# A nanobody against a Hedgehog/intein hint domain protein

A histidine on a helix of the target, a Hedgehog/intein hint domain protein from Bacillota, lay where CDR1 and CDR2 of the starting nanobody converged. The nanobody's CDR3 reached toward a neighboring strand and a second, charged helix.

Target sequence: MSTKGASNRYPTTRNGNHRMTSGHINYAWAKAFNKRTLYDHFRRHGEQMKCDTQEAYAAKAVKFANTIDKKNCISFVAKNGTTFKFNKKDGTFAVIIKEKIVVTYFKPQEGIAYYRHQIELNKKK

Starting nanobody: QLQLVESGGGLVQAGGSMRLSCAASRNIDNFIMGWHRQAPGKQRELVAKIFVKLPKYADSVKGRFTISRDNTKNTVYLQMNSLKVEDTAVYYCAADDAARSRDYWGQGTQVTVSS

In silico complex, binder last:
Amino acid sequence: MSTKGASNRYPTTRNGNHRMTSGHINYAWAKAFNKRTLYDHFRRHGEQMKCDTQEAYAAKAVKFANTIDKKNCISFVAKNGTTFKFNKKDGTFAVIIKEKIVVTYFKPQEGIAYYRHQIELNKKK
Amino acid sequence: QLQLVESGGGLVQAGGSMRLSCAASRNIDNFIMGWHRQAPGKQRELVAKIFVKLPKYADSVKGRFTISRDNTKNTVYLQMNSLKVEDTAVYYCAADDAARSRDYWGQGTQVTVSS
């Protein structure tokens, strides 16, 4: 039985890779940050996201993508499989393409308005 | 690549008005568009920025300057009223694609406010 697609929302190691704190569950859905653009994103957003290295930035981006927080996080999946994720509490925003690669990770100054605009731009895709 | 070209700068008397334009080479709908300025001997500073319909201004220009955009023309404007000598600077159009961690800058246009 193939579970390749099953890691979209529900990773294969549900009980073995997390502990429940305030309703947070960690999954191994997102694989990595986009290698081709990582340096540019780290240079631009690394300080904001409290990361000292590209590796720390990529790891935090993947962790955010993989964290289920039903209380604070909202998400939208476009027709092309791209996921837009936003944390309403701290303003963190990420984009994960259908290949399960994070391509964007930062805190837009515009907050939820930035997230809502991404939905508007992408709901016909 | 996004190219930005400013126009509309020049010489104006204090108390006067001036409108700067910034023409973009392609669609700017998902960019945070802005105007920055740099006076001689000073660091470049943000004057105004706009995301969709949400403008923000530096305190020194609030109530005097208005940023706007026309996405059908791929153009951003800065209307400057009640100009002061301290507004004298080179004004730069900027586009911030935070989603792709890129920013773009125009060549700048000189604004000189004489007393």

That histidine was His117, numbered sequentially along the chain, as were the nanobody's residues. Every structure and outcome here was computed, and none came from an assay.

## CDR2 and the His117 helix

The binding prediction for F51V came back weaker than for the starting design. Binder Phe51, in CDR2, had rested against target Glu110, Tyr114 and His117, whereas the valine mutant could not be placed reliably. A short, branched side chain probably could not cover the helix surface that the flat ring had spanned. The starting design remained the current lead.

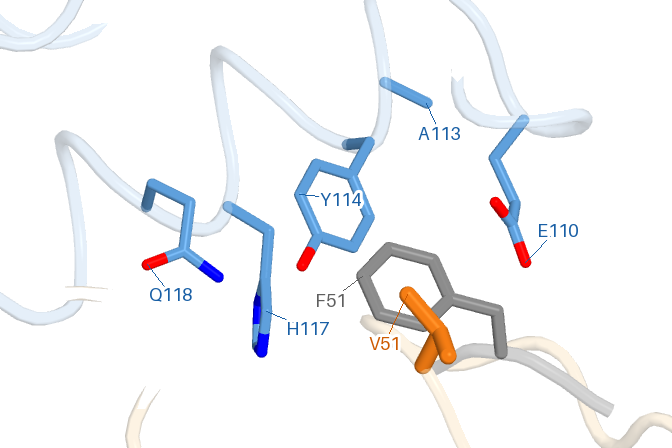
F51V beside target Glu110, Tyr114 and His117, with the old side chain in gray, the new one in orange and target residues in blue. Each close-up shows one of several predicted models, with close polar atoms joined by dashes; a bond that most other predictions lack is treated as absent in the text.

## CDR3 at the strand, CDR1 at the helix

I'd call A98P neutral for predicted binding. Binder Ala98, in CDR3, lay against target Phe106, and proline kept that contact while also reaching Tyr114. The compact ring seemed to fit, but its added contact brought no clear benefit, so alanine stayed.

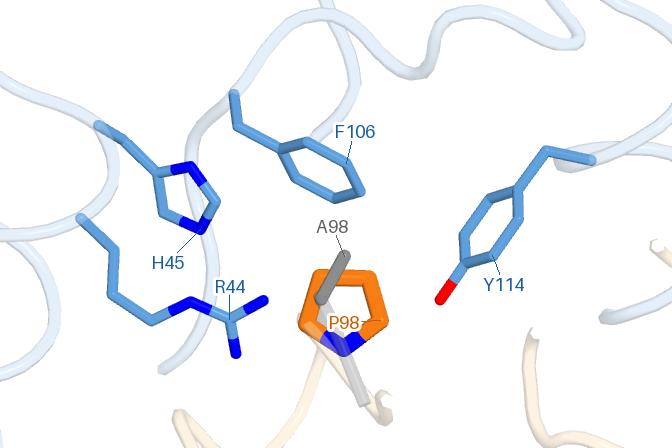
A98P among target Arg44, His45, Phe106 and Tyr114.

In this binder, N30D boosted predicted binding, and the mutant became the current lead. Asn30, in CDR1, had hydrogen-bonded to target Gln118 and leaned on Leu121, while aspartate only grazed His117 and Leu121.

New contacts appeared elsewhere. Binder Phe51 reached target Ala113, the backbone of binder Ala99 hydrogen-bonded to target Tyr114, and binder Arg100 came near the similarly charged target Lys125. Loosening CDR1 may have let the other loops settle better, outweighing the lost bond and any repulsion.

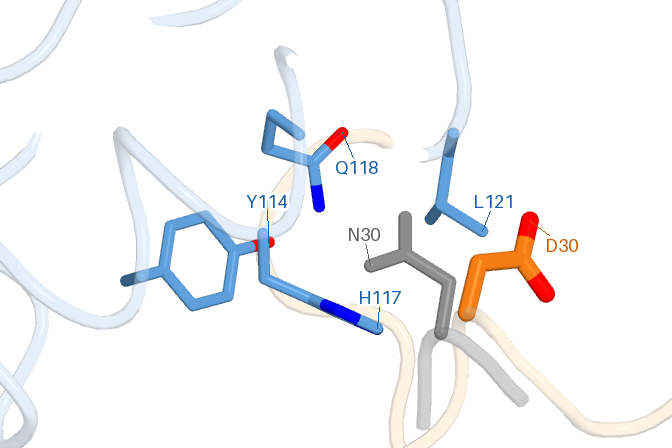
N30D near target His117, Gln118 and Leu121.

## CDR2 against Ala113 and Tyr114

Introducing F51N into the current lead sharply decreased its predicted affinity. The binder's ring had by now covered target Glu110, Ala113, Tyr114 and His117, and with asparagine no dependable complex emerged. A small polar amide is costly to remove from water and presumably replaced little of the aromatic packing.

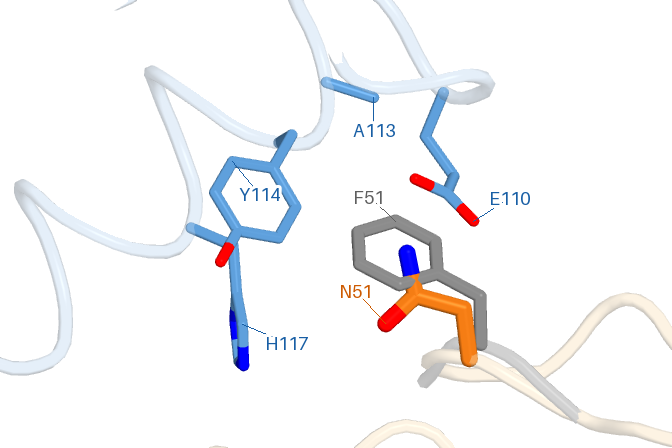
F51N laid onto the earlier design's pose, with target Glu110, Ala113, Tyr114 and His117.

The model suggested that F51Y hindered recognition of the target. Tyrosine preserved the ring that had met the helix from Glu110 to His117, yet the nanobody's placement became uncertain. Its added hydroxyl may have lacked either room or a hydrogen-bond partner. Phe51 was retained.

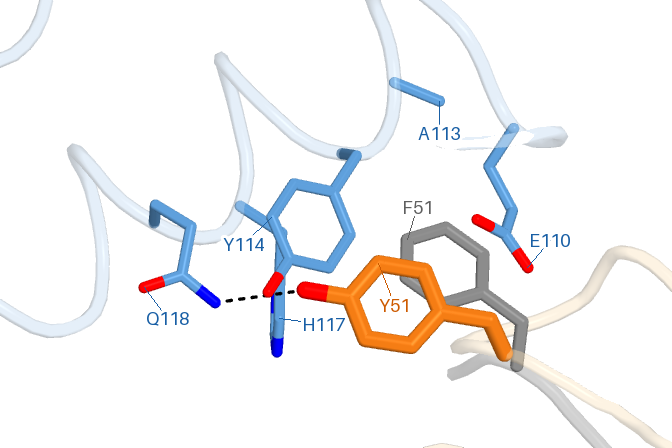
F51Y beside target Glu110, Ala113, Tyr114 and His117.

## CDR3 along the Asp40–His45 helix

For R100S, the computed verdict was much weaker binding than the current lead's. Binder Arg100, in CDR3, had sat near target Lys125, so serine removed a potentially repulsive pairing, but the mutant had no convincing bound arrangement. The contacts did not explain this loss.

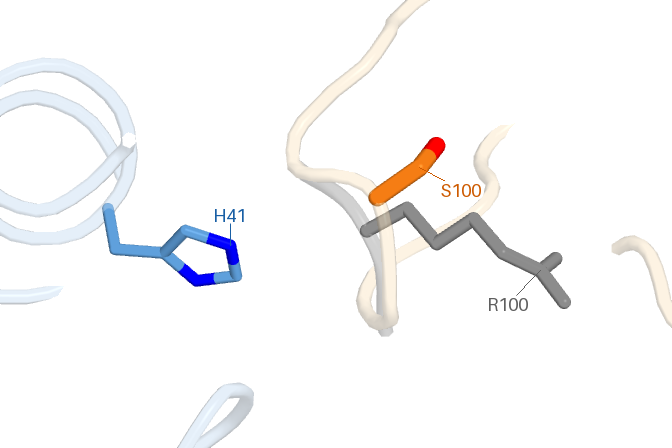
R100S with target His41.

I'd call S101Q a heavy loser for predicted binding. Binder Ser101 had tucked against target Asp40 and His41 and hydrogen-bonded to the Asp40 backbone. Glutamine left the complex unresolved, plausibly because it was too long for a position so close to the helix.

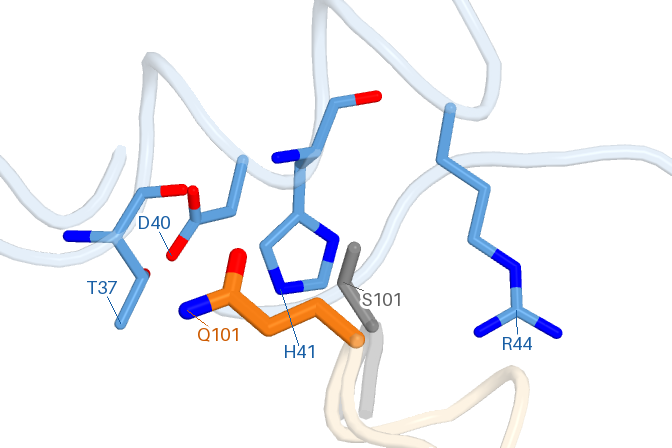
S101Q laid onto the earlier design's pose, with target Thr37, Asp40, His41 and Arg44.

In this binder, S101N greatly reduced modelled binding. Asparagine is shorter than glutamine and can also form hydrogen bonds, but it gave no trustworthy replacement for serine's fit against target Asp40 and His41. Both amides appeared too bulky, and the current lead kept Ser101.

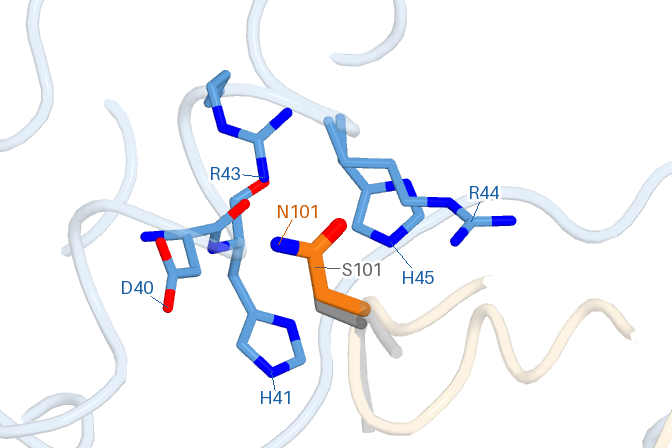
S101N beside target Asp40, His41, Arg43, Arg44 and His45.

Introducing A98M decreased the expected affinity. In the current lead, Ala98 touched target Phe106 while its backbone hydrogen-bonded to target His45. The methionine mutant lacked a well-defined position on the target. Although hydrophobic and suited in principle to an aromatic neighbor, the longer side chain may have pushed the loop away.

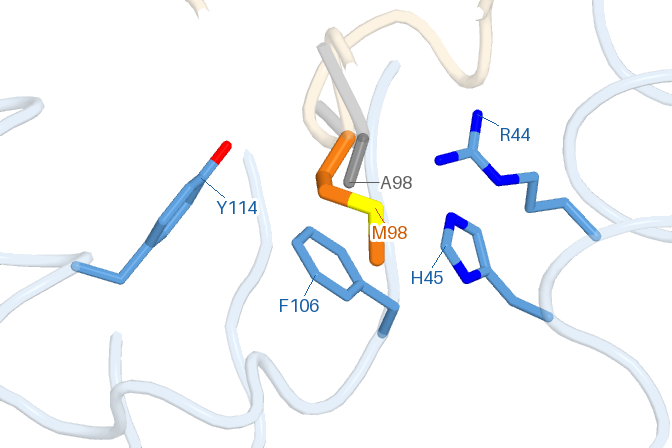
A98M among target Arg44, His45, Phe106 and Tyr114.

## The surface from Phe106 to His117

The model suggested that F51R severely hindered recognition. Binder Phe51's packing on target Glu110, Ala113, Tyr114 and His117 gave way to an uncertain complex. Arginine could in principle pair with Glu110, but a flexible, charged chain seemed a poor substitute for a rigid, nonpolar ring.

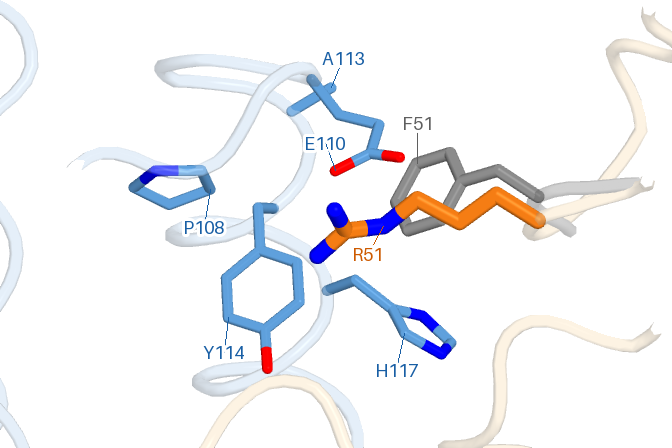
F51R laid onto the earlier design's pose, with target Glu110, Ala113, Tyr114 and His117.

The prediction for A98R was binding far below the current lead's. Alanine's contacts with target His45 and Phe106 had no reliable counterpart in the mutant. As with methionine, crowding was a likely cause, perhaps compounded by a positive charge near target Arg44. Neither arginine swap was kept.

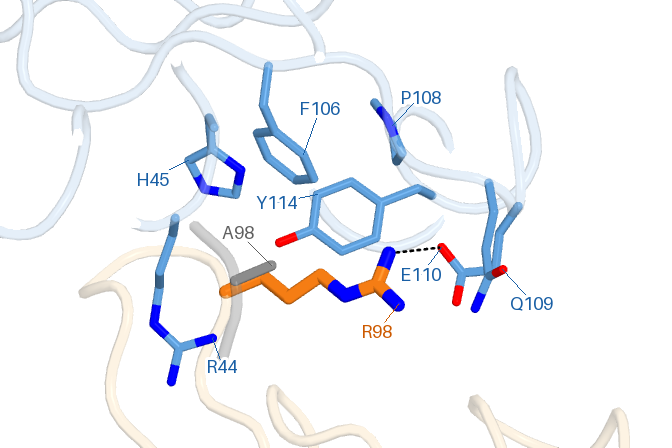
A98R near target Arg44, His45, Phe106, Glu110 and Tyr114.

## The margins at Arg44 and Glu110

I'd call R102L a winner for predicted binding, and it joined N30D in the current lead. Binder Arg102, in CDR3, had made a backbone hydrogen bond to target Arg44, which leucine merely brushed. That thinner contact did not itself explain the gain. Removing a positive charge near Arg44 may have eased repulsion.

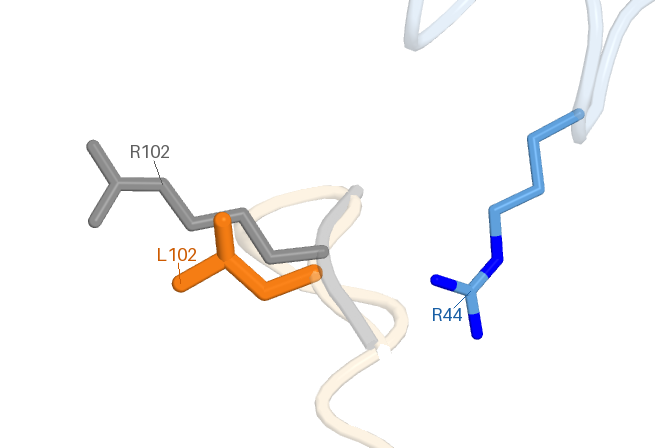
R102L beside target Arg44.

In this binder, I32T reduced predicted binding steeply and was dropped. Ile32, in CDR1, had only skimmed target Glu110, yet the threonine mutant could not be positioned with confidence. So light a contact hardly accounted for the loss. The larger, nonpolar isoleucine may have supported the nanobody's own loops.

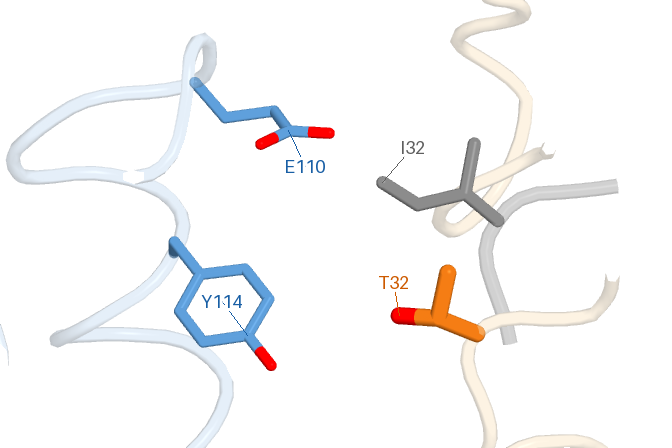
I32T near target Glu110 and Tyr114.

## CDR2 and CDR3 on the two helices

Introducing F51Y into the lead carrying N30D and R102L greatly decreased its computed affinity. Phenylalanine had still rested on target Glu110, Ala113, Tyr114 and His117, and tyrosine again yielded no credible complex. The change in CDR3 had apparently done nothing to accommodate the hydroxyl.

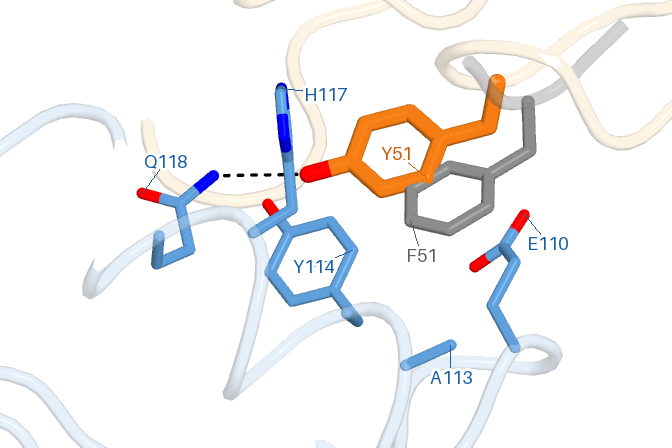
F51Y with target Glu110, Ala113, Tyr114, His117 and Gln118.

The model suggested that S101A strongly enhanced recognition, and the swap was carried forward. Binder Ala101 gave up serine's hydrogen bond to the target's Asp40 backbone, kept the packing against Asp40 and His41, and added contact with Arg44. A methyl group probably nestled closer to the helix without the cost of stripping water from a hydroxyl. Taken with the glutamine and asparagine mutants, this implied that small size mattered more here than hydrogen bonding.

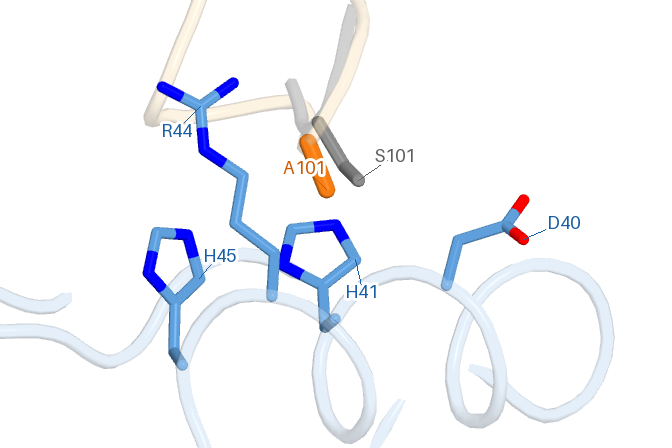
S101A beside target Asp40, His41, Arg44 and His45.

With Ala101 in place, the computed call on F51Y was much weaker binding than the current lead's. Binder Phe51 had retained its contacts from target Glu110 to His117, while the tyrosine mutant's placement was doubtful. The same direction of effect in each background pointed to a local problem with the hydroxyl.

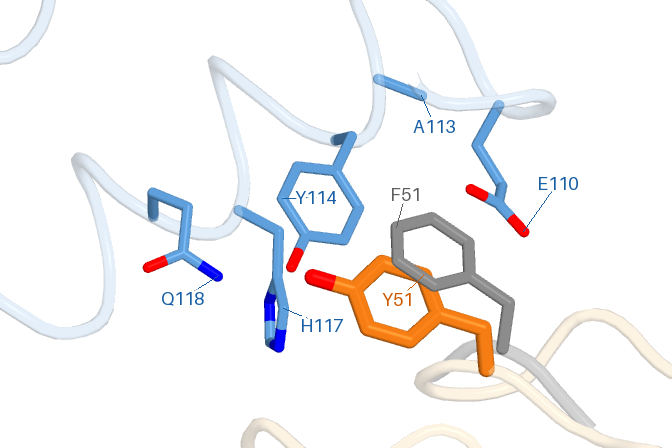
F51Y laid onto the earlier design's pose, with target Glu110, Ala113, Tyr114 and His117.

I'd call F51S a loser by a wide margin for predicted binding. Serine removed the ring that had covered target Glu110, Ala113, Tyr114 and His117, and no dependable bound structure remained. It was presumably both too small and too polar for that surface, so Phe51 stayed.

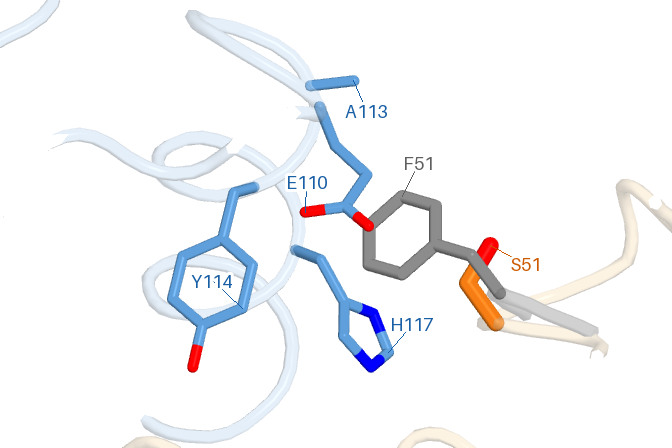
F51S laid onto the earlier design's pose, with target Glu110, Ala113, Tyr114 and His117.

## The whole interface

The best design combined N30D, R102L and S101A. It was predicted to bind far better than the starting nanobody, and its interface was modelled with confidence.

Final nanobody: QLQLVESGGGLVQAGGSMRLSCAASRNIDDFIMGWHRQAPGKQRELVAKIFVKLPKYADSVKGRFTISRDNTKNTVYLQMNSLKVEDTAVYYCAADDAARALDYWGQGTQVTVSS

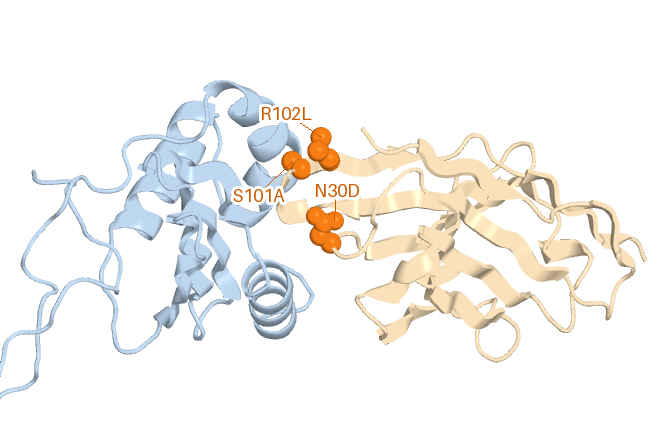
The whole final complex, with the target in pale blue, the binder in pale orange and the side chains changed by N30D, R102L and S101A as orange spheres.

On the target's Glu110–His117 surface, the predictions favored phenylalanine at binder position 51. Smaller, polar and charged replacements all fared worse, as did tyrosine. Around that ring, binder Val52 and the Asp29 backbone engaged target His117, and binder Lys49 hydrogen-bonded to target Gln109, though none of these positions was varied.

In CDR3, the predictions favored compact side chains close to the target: alanine at 101 against Asp40, His41 and Arg44, and alanine or proline at 98 against Phe106. Amides at 101 and long side chains at 98 were disfavored. The loop also held a salt bridge from binder Asp96 to target Arg44 and backbone hydrogen bonds from binder Ala99 to target Thr104 and Tyr114, both positions untested by swaps.

At the binder's margins, the predictions preferred aspartate to asparagine at 30 and leucine to arginine at 102. They also favored keeping Ile32 and Arg100, where small polar replacements were costly despite little sign of helpful contact with the target.